# Design review: a nanobody against a Bacillota anti-sigma factor antagonist

The surface covered by this nanobody spanned two helical segments of the target, the loops following them and the start of a strand. It offered aromatic and aliphatic side chains, exposed backbone, and charges of both signs. The target was an anti-sigma factor antagonist from Bacillota, possibly a single domain of the protein. All structures and binding changes described here were computed, and none was measured.

Target sequence: MPLTVKKQGEKLVASIRGDIDHHSALALRNAIDEAISRFRSKTLVLDFSEVTFMDSSGVGLVLGRYRNICAYGGELELRGLSLRHMKIMKLSGIEKIAKIKGGEENVKAAK

Starting nanobody: EVQLVESGGGQVETGGSLRLSCQASGSVSDILRIAWFRQRPGKEREFVATIVFALDFTTYGSSVKGRFTISRDNAKSTVYLQMNSLKPEDTAVYYCYANTQDSYSWGQGTQVTVSS

Folding the sequences together gives this model.
């Protein structure tokens, strides 16, 4: 399963594994949106710590989920971005809509 | 740190209009979005409307869509909620909410009472 979704307190955590590209983004979108509507948590967390490849489809995935969670009055947090993927998100202006927690450091600090 | 003060609440008859204001102060340039929530007697807070600063994007809760409009002053210190066609079920304490990268802020609320 390339996606795991779990409720952790007030947060809904979607942990993505593998590639985010035009092909995989639709399935990820649908699964995450279903979980948002079911749990209606105040915070959606997208965890990228096991993402191996991400192109511009990753930015679209984030923007779409942000618009969706906003319709329920919620907010978005990104975790586990590698330094490369964090730069892509920041260059795309994502920090203006979502909280970005540290990337490579967070993965390593888990030890 | 952001502080929020709501104003414009009051009493109005069914079908009437009110305009709420949310004035932000402090680190206002750090605000990502401002939203309105409301709390009806005996109920949990529910979403009313949001405006996302970077995207010029607004959205509304289903119970208020078409009747309420969220907007902001171009100076970016004040956000408004225009409430039209008010119903008794709109009676609630209305709260302004803001988030930044590092924190969240709530206002103290303003009472809106819609009489029959």

Residues are numbered sequentially along each chain, not by an antibody scheme. At the start, the binder's CDR2 lay against target Tyr66, Arg67, Cys70, Lys96 and Ile97, while framework Phe37 and Phe47 covered the stretch from target Ala71 to Gly73. CDR1 reached target Lys96, Gly74 and Glu75. CDR3 hydrogen-bonded to target Glu75 and Lys99 and to nearby backbone.

Each variant was made from the running best and compared with it. All mutations were in the binder.

## Variant 1: F57E and T100Y

In our computational screen, F57E with T100Y was predicted to weaken binding. Binder Phe57 in CDR2 had packed against target Arg67 and Cys70, while Thr100 in CDR3 only grazed target Lys99. The variant had no reliable docked arrangement. Glutamate might have paired with the arginine, but it gave up a nonpolar face, and tyrosine added bulk to CDR3. Either could have been responsible, and neither was kept.

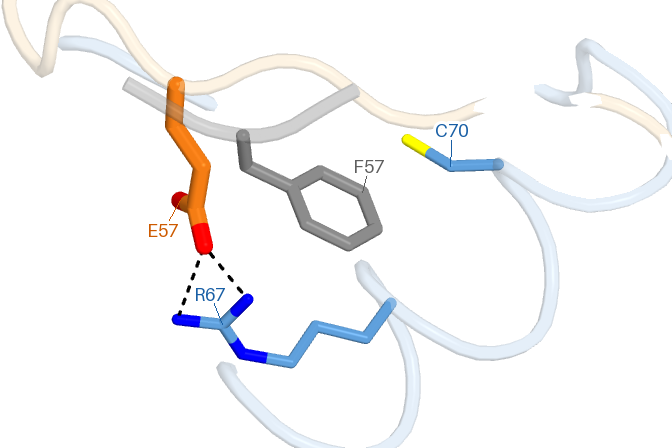
F57E beside target Arg67 and Cys70, with the old side chain in gray, the new one in orange and target residues in blue. The close-ups each come from a single predicted structure, whose polar contacts are dashed; the text counts only contacts that most of the models share.

## Variant 2: Q101F

Q101F was flagged for a possible affinity loss. Binder Gln101 in CDR3 had hydrogen-bonded to the backbone of target Glu95, Ala98 and Ile100. With phenylalanine, the binder could not be placed with confidence. A phenyl ring cannot replace those bonds, which probably explained the result. Glutamine stayed.

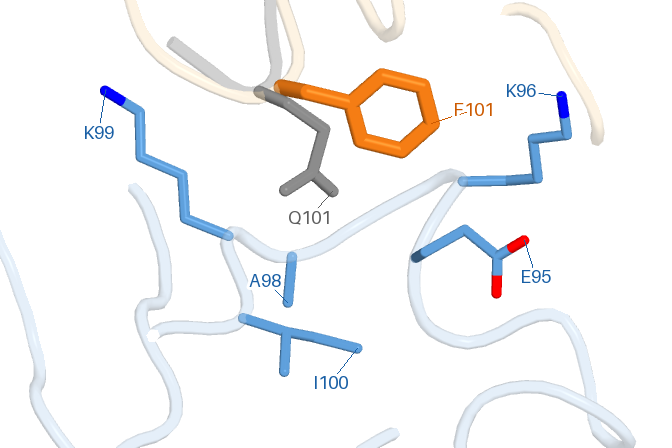
Q101F laid onto the earlier design's pose, with target Glu95, Lys96, Ala98, Lys99 and Ile100.

## Variant 3: L55I and F57L

The binder bearing L55I and F57L was predicted to outperform the running best. In CDR2, Leu55 had packed against target Tyr66 and Ile97, whereas Ile55 met only Ile97. Leu57 preserved the phenylalanine's contacts with target Arg67 and Cys70, and binder Thr59 gained a hydrogen bond to the Cys70 backbone. The reshaped, still hydrophobic loop may have settled more comfortably against the helix. Neither mutation could be credited alone, and both were carried forward.

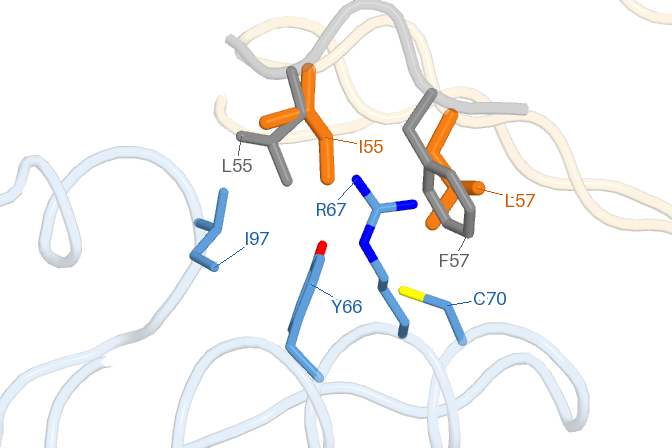
F57L and L55I with target Tyr66, Arg67, Cys70 and Ile97.

## Variant 4: D102Y

Applied to this binder, D102Y was predicted to be strongly detrimental to binding. Binder Asp102 in CDR3 had made no steady target contact, yet the tyrosine variant lacked a dependable pose. The contacts did not explain this, although aspartate may have supported the loop's shape. It was retained.

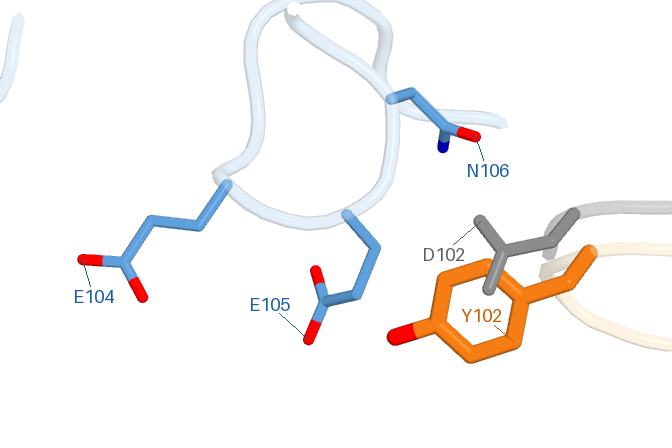
D102Y with target Glu104, Glu105 and Asn106.

## Variant 5: S103Y

The modelled grip of the S103Y variant neither tightened nor loosened appreciably. Serine and tyrosine at this CDR3 position both just brushed target Lys99. The ring apparently found room but little to pack against, and the running best kept its serine.

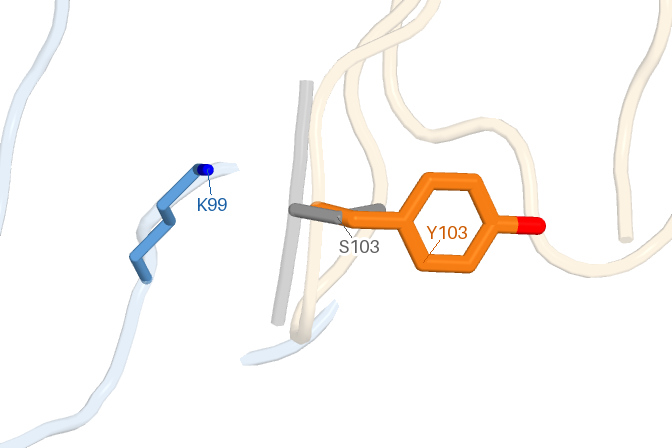
S103Y beside target Lys99.

## Variant 6: L32M

In the screen, L32M was predicted to strengthen binding greatly. Binder Leu32 in CDR1 had packed against target Lys96 alone. Methionine kept that contact and added target Ile97 and Ala98. Its longer, unbranched side chain probably followed the end of the helix more closely, covering more surface without introducing a charge. This variant became the running best.

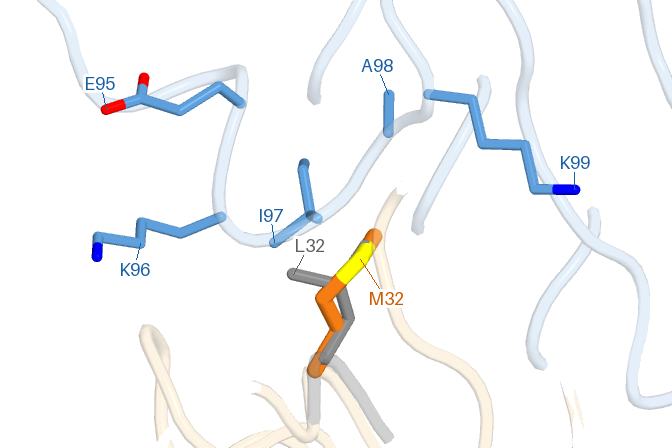
L32M with target Glu95, Lys96, Ile97, Ala98 and Lys99.

## Variant 7: N99R and D102E

The flag on N99R with D102E was a possible affinity loss. Binder Asn99 in CDR3 had only lightly touched target Glu75 in the running best. Arg99 formed a salt bridge with it, but also brought positive charge close to target Lys99. Binder Glu102 made a glancing contact with target Glu105, where aspartate had made no steady one, and binder Gln101 lost its bond to the target's Ile100 backbone. These costs may have outweighed the salt bridge, though the two mutations could not be separated here. Both were dropped.

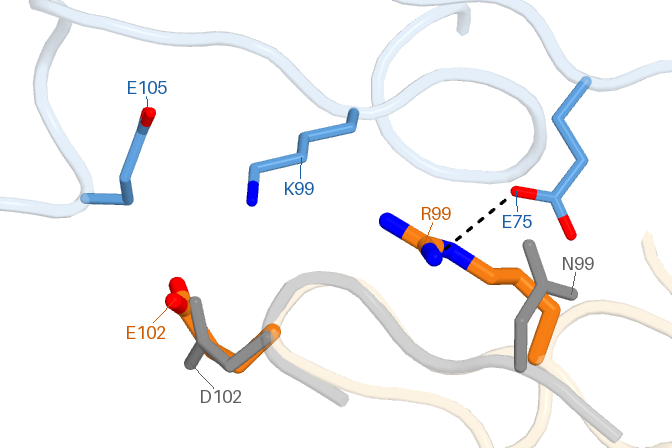
N99R and D102E with target Glu75, Lys99 and Glu105.

## Variant 8: L57F and N99R

The binder bearing L57F and N99R was predicted to underperform the running best by a wide margin. The restored Phe57 packed against target Arg67 and Cys70, as leucine had. Binder Arg99 packed and paired with target Glu75, again near target Lys99.

Binder Arg33 gained a hydrogen bond to the target's Gly74 backbone, but two others disappeared: binder Thr59 to target Cys70, and binder Gln101 to target Ile100. The Thr59 bond had arrived with variant 3, suggesting that it preferred leucine at position 57. The overall loss could not be assigned to either mutation from this pair, and neither was kept.

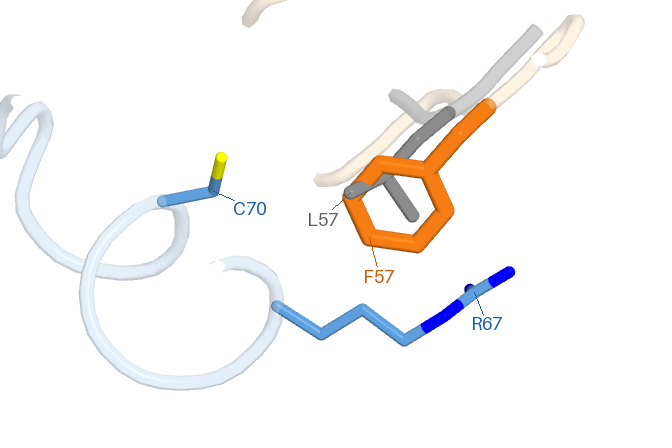
L57F beside target Arg67 and Cys70.

## Variant 9: T50I and Y97F

Together, T50I and Y97F were predicted to be highly detrimental to binding. Binder Thr50 in CDR2 had made only marginal contact with target Cys70, while Tyr97 in CDR3 had both packed against and hydrogen-bonded to target Glu75. No convincing complex emerged for the variant. Removing the tyrosine hydroxyl was a plausible cause, since it denied the carboxylate a partner, but the bulkier isoleucine could also have contributed. Both original residues stayed.

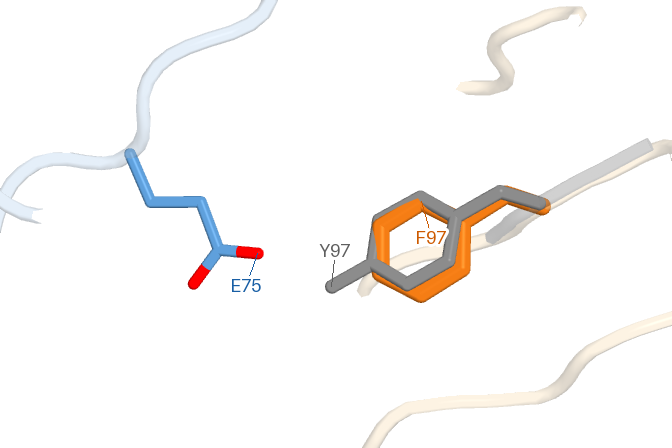
Y97F beside target Glu75.

## Variant 10: N99R

The computed grip of the N99R variant on the target loosened sharply. In place of asparagine's light touch, binder Arg99 packed against target Glu75 and formed a salt bridge, with target Lys99 close by. Repulsion from that lysine, or the difficulty of fitting a long side chain, may have outweighed the pairing. Arginine alone thus sufficed for a large predicted loss, so variant 8 said little about Phe57. The mutation was discarded.

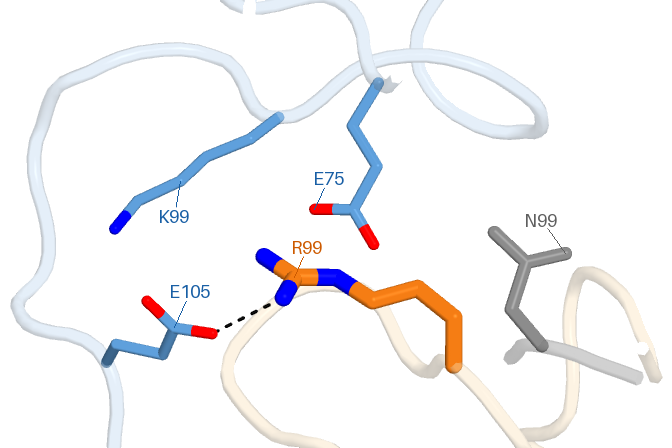
N99R with target Glu75, Lys99 and Glu105.

## Variant 11: Q101N

Our screen predicted that Q101N would weaken binding substantially. Binder Gln101 had bonded to the backbone of target Glu95, Ala98 and Ile100 and packed against target Lys99. Asparagine merely skimmed those residues. It carried the same amide on a chain one carbon shorter, which suggested that this site needed reach as well as hydrogen-bonding ability. Glutamine was retained.

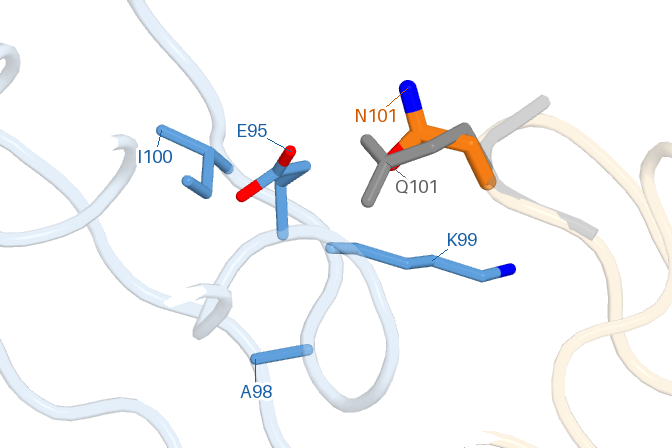
Q101N with target Glu95, Ala98, Lys99 and Ile100.

## Variant 12: N99Q

N99Q drew a flag for possible affinity loss. Binder Gln99 packed against target Glu75, which asparagine had scarcely touched, but gained no hydrogen bond. The contacts alone did not explain the decline. Because glutamine is neutral, charge repulsion could not account for every loss at this position, and excess length was a possible common cause. Asn99 stayed.

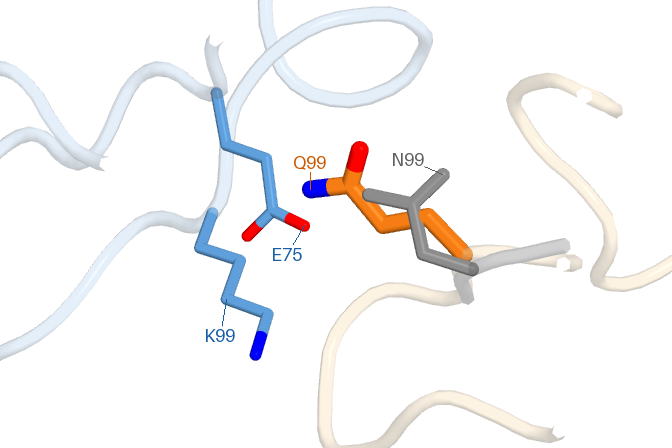
N99Q with target Glu75 and Lys99.

## Variant 13: T59S

The binder bearing T59S was predicted to perform much like the running best. Both threonine and serine at this CDR2 position packed against target Cys70 and hydrogen-bonded to its backbone. The shared hydroxyl seemed to matter more than threonine's methyl group. Thr59 was left in place.

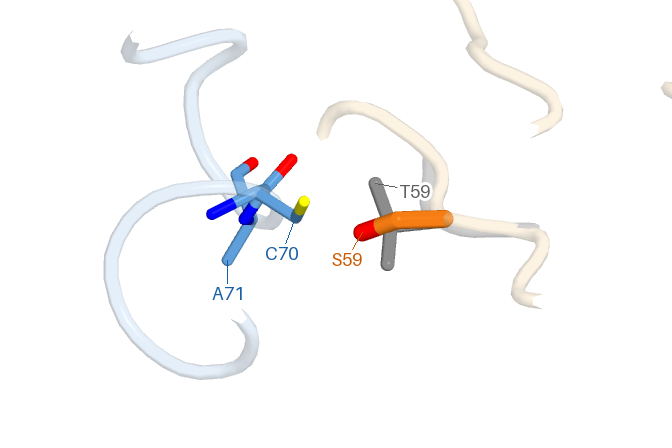
T59S with target Cys70 and Ala71.

## Variant 14: V52T

Applied to this binder, V52T was predicted to be beneficial for binding. Binder Val52 in CDR2 had packed against target Tyr66. Threonine kept that packing, added a hydrogen bond to the tyrosine and also contacted target Ile97. Elsewhere, binder Leu57 gained packing against target Tyr66, and binder Asn99 hydrogen-bonded to target Glu75. Threonine is close to valine in shape, so it probably supplied a polar partner without crowding the site. The mutation was carried forward.

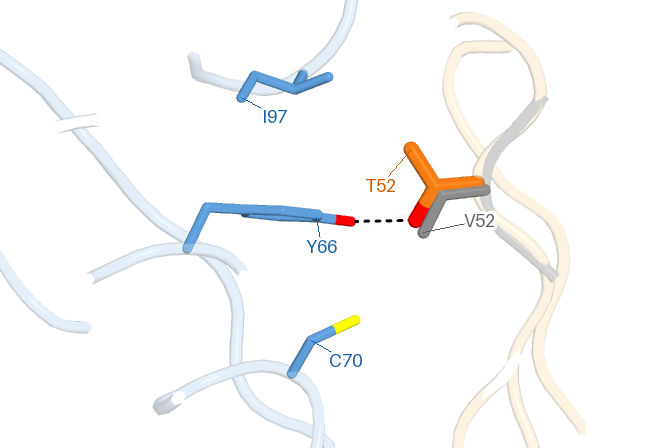
V52T with target Tyr66, Cys70 and Ile97.

## Variant 15: N99R

With Thr52 in place, the predicted grip of the N99R variant loosened. Binder Asn99 now had a hydrogen bond to target Glu75, which arginine traded for a salt bridge near target Lys99. As before, the extra length and neighbouring like charge may have cost more than the ion pair returned. Asparagine was kept.

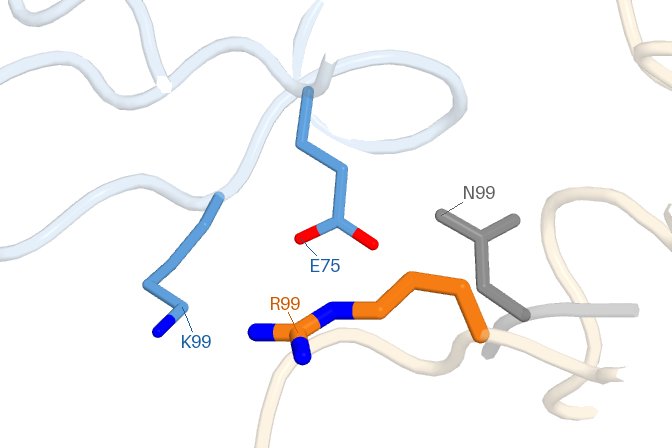
N99R with target Glu75 and Lys99.

## Variant 16: T52Y

In the computational screen, T52Y was predicted to weaken binding severely. Binder Thr52 had hydrogen-bonded to target Tyr66 and packed against both it and Ile97. The tyrosine variant found no trustworthy binding mode. Although it still had a hydroxyl, its ring was probably too large for a space that had accommodated valine and threonine. It was not adopted.

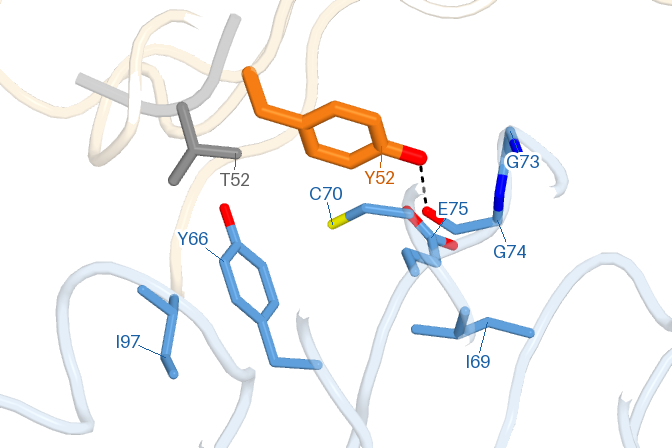
T52Y with target Tyr66, Ile69, Cys70, Gly73, Gly74, Glu75 and Ile97.

## The overall best design

The best design was variant 14, carrying L32M, V52T, L55I and F57L. It was predicted to bind far better than the starting nanobody, and its interface was modelled with confidence.

Final nanobody: EVQLVESGGGQVETGGSLRLSCQASGSVSDIMRIAWFRQRPGKEREFVATITFAIDLTTYGSSVKGRFTISRDNAKSTVYLQMNSLKPEDTAVYYCYANTQDSYSWGQGTQVTVSS

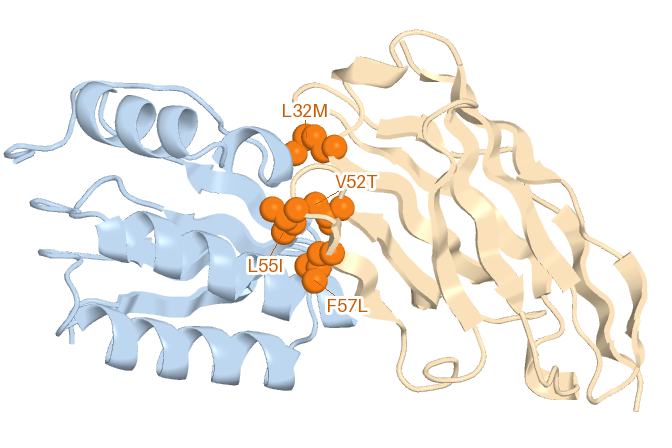
The final complex, with the target in pale blue, the binder in pale orange and side chains that differ from the start as orange spheres.

## What this target wants from a binder

On the helices, the predictions favored moderately sized, mostly nonpolar side chains. Binder Met32 covered target Lys96 to Ala98, Ala54 met Lys96, and the Ile55 and Leu57 pair covered Tyr66, Arg67 and Ile97. Framework Phe47 rested on target Tyr72 and Gly73, though it was never varied. Small hydroxyl-bearing residues suited two binder positions: threonine at 52 for target Tyr66, and threonine or serine at 59 for the Cys70 backbone.

In CDR3, the predictions favored neutral hydrogen-bonding groups of the proper length. Binder Gln101 reached the backbone of target Glu95, Ala98 and Ile100, while Tyr97 and Asn99 engaged target Glu75.

They argued against lengthening binder position 99, even for a salt bridge, and against shortening Gln101. Aromatic rings at binder positions 52, 101 and 102 were also disfavored, while tyrosine at 103 brought no predicted gain. The paired changes F57E with T100Y and T50I with Y97F were disfavored too, although their individual effects remained unresolved.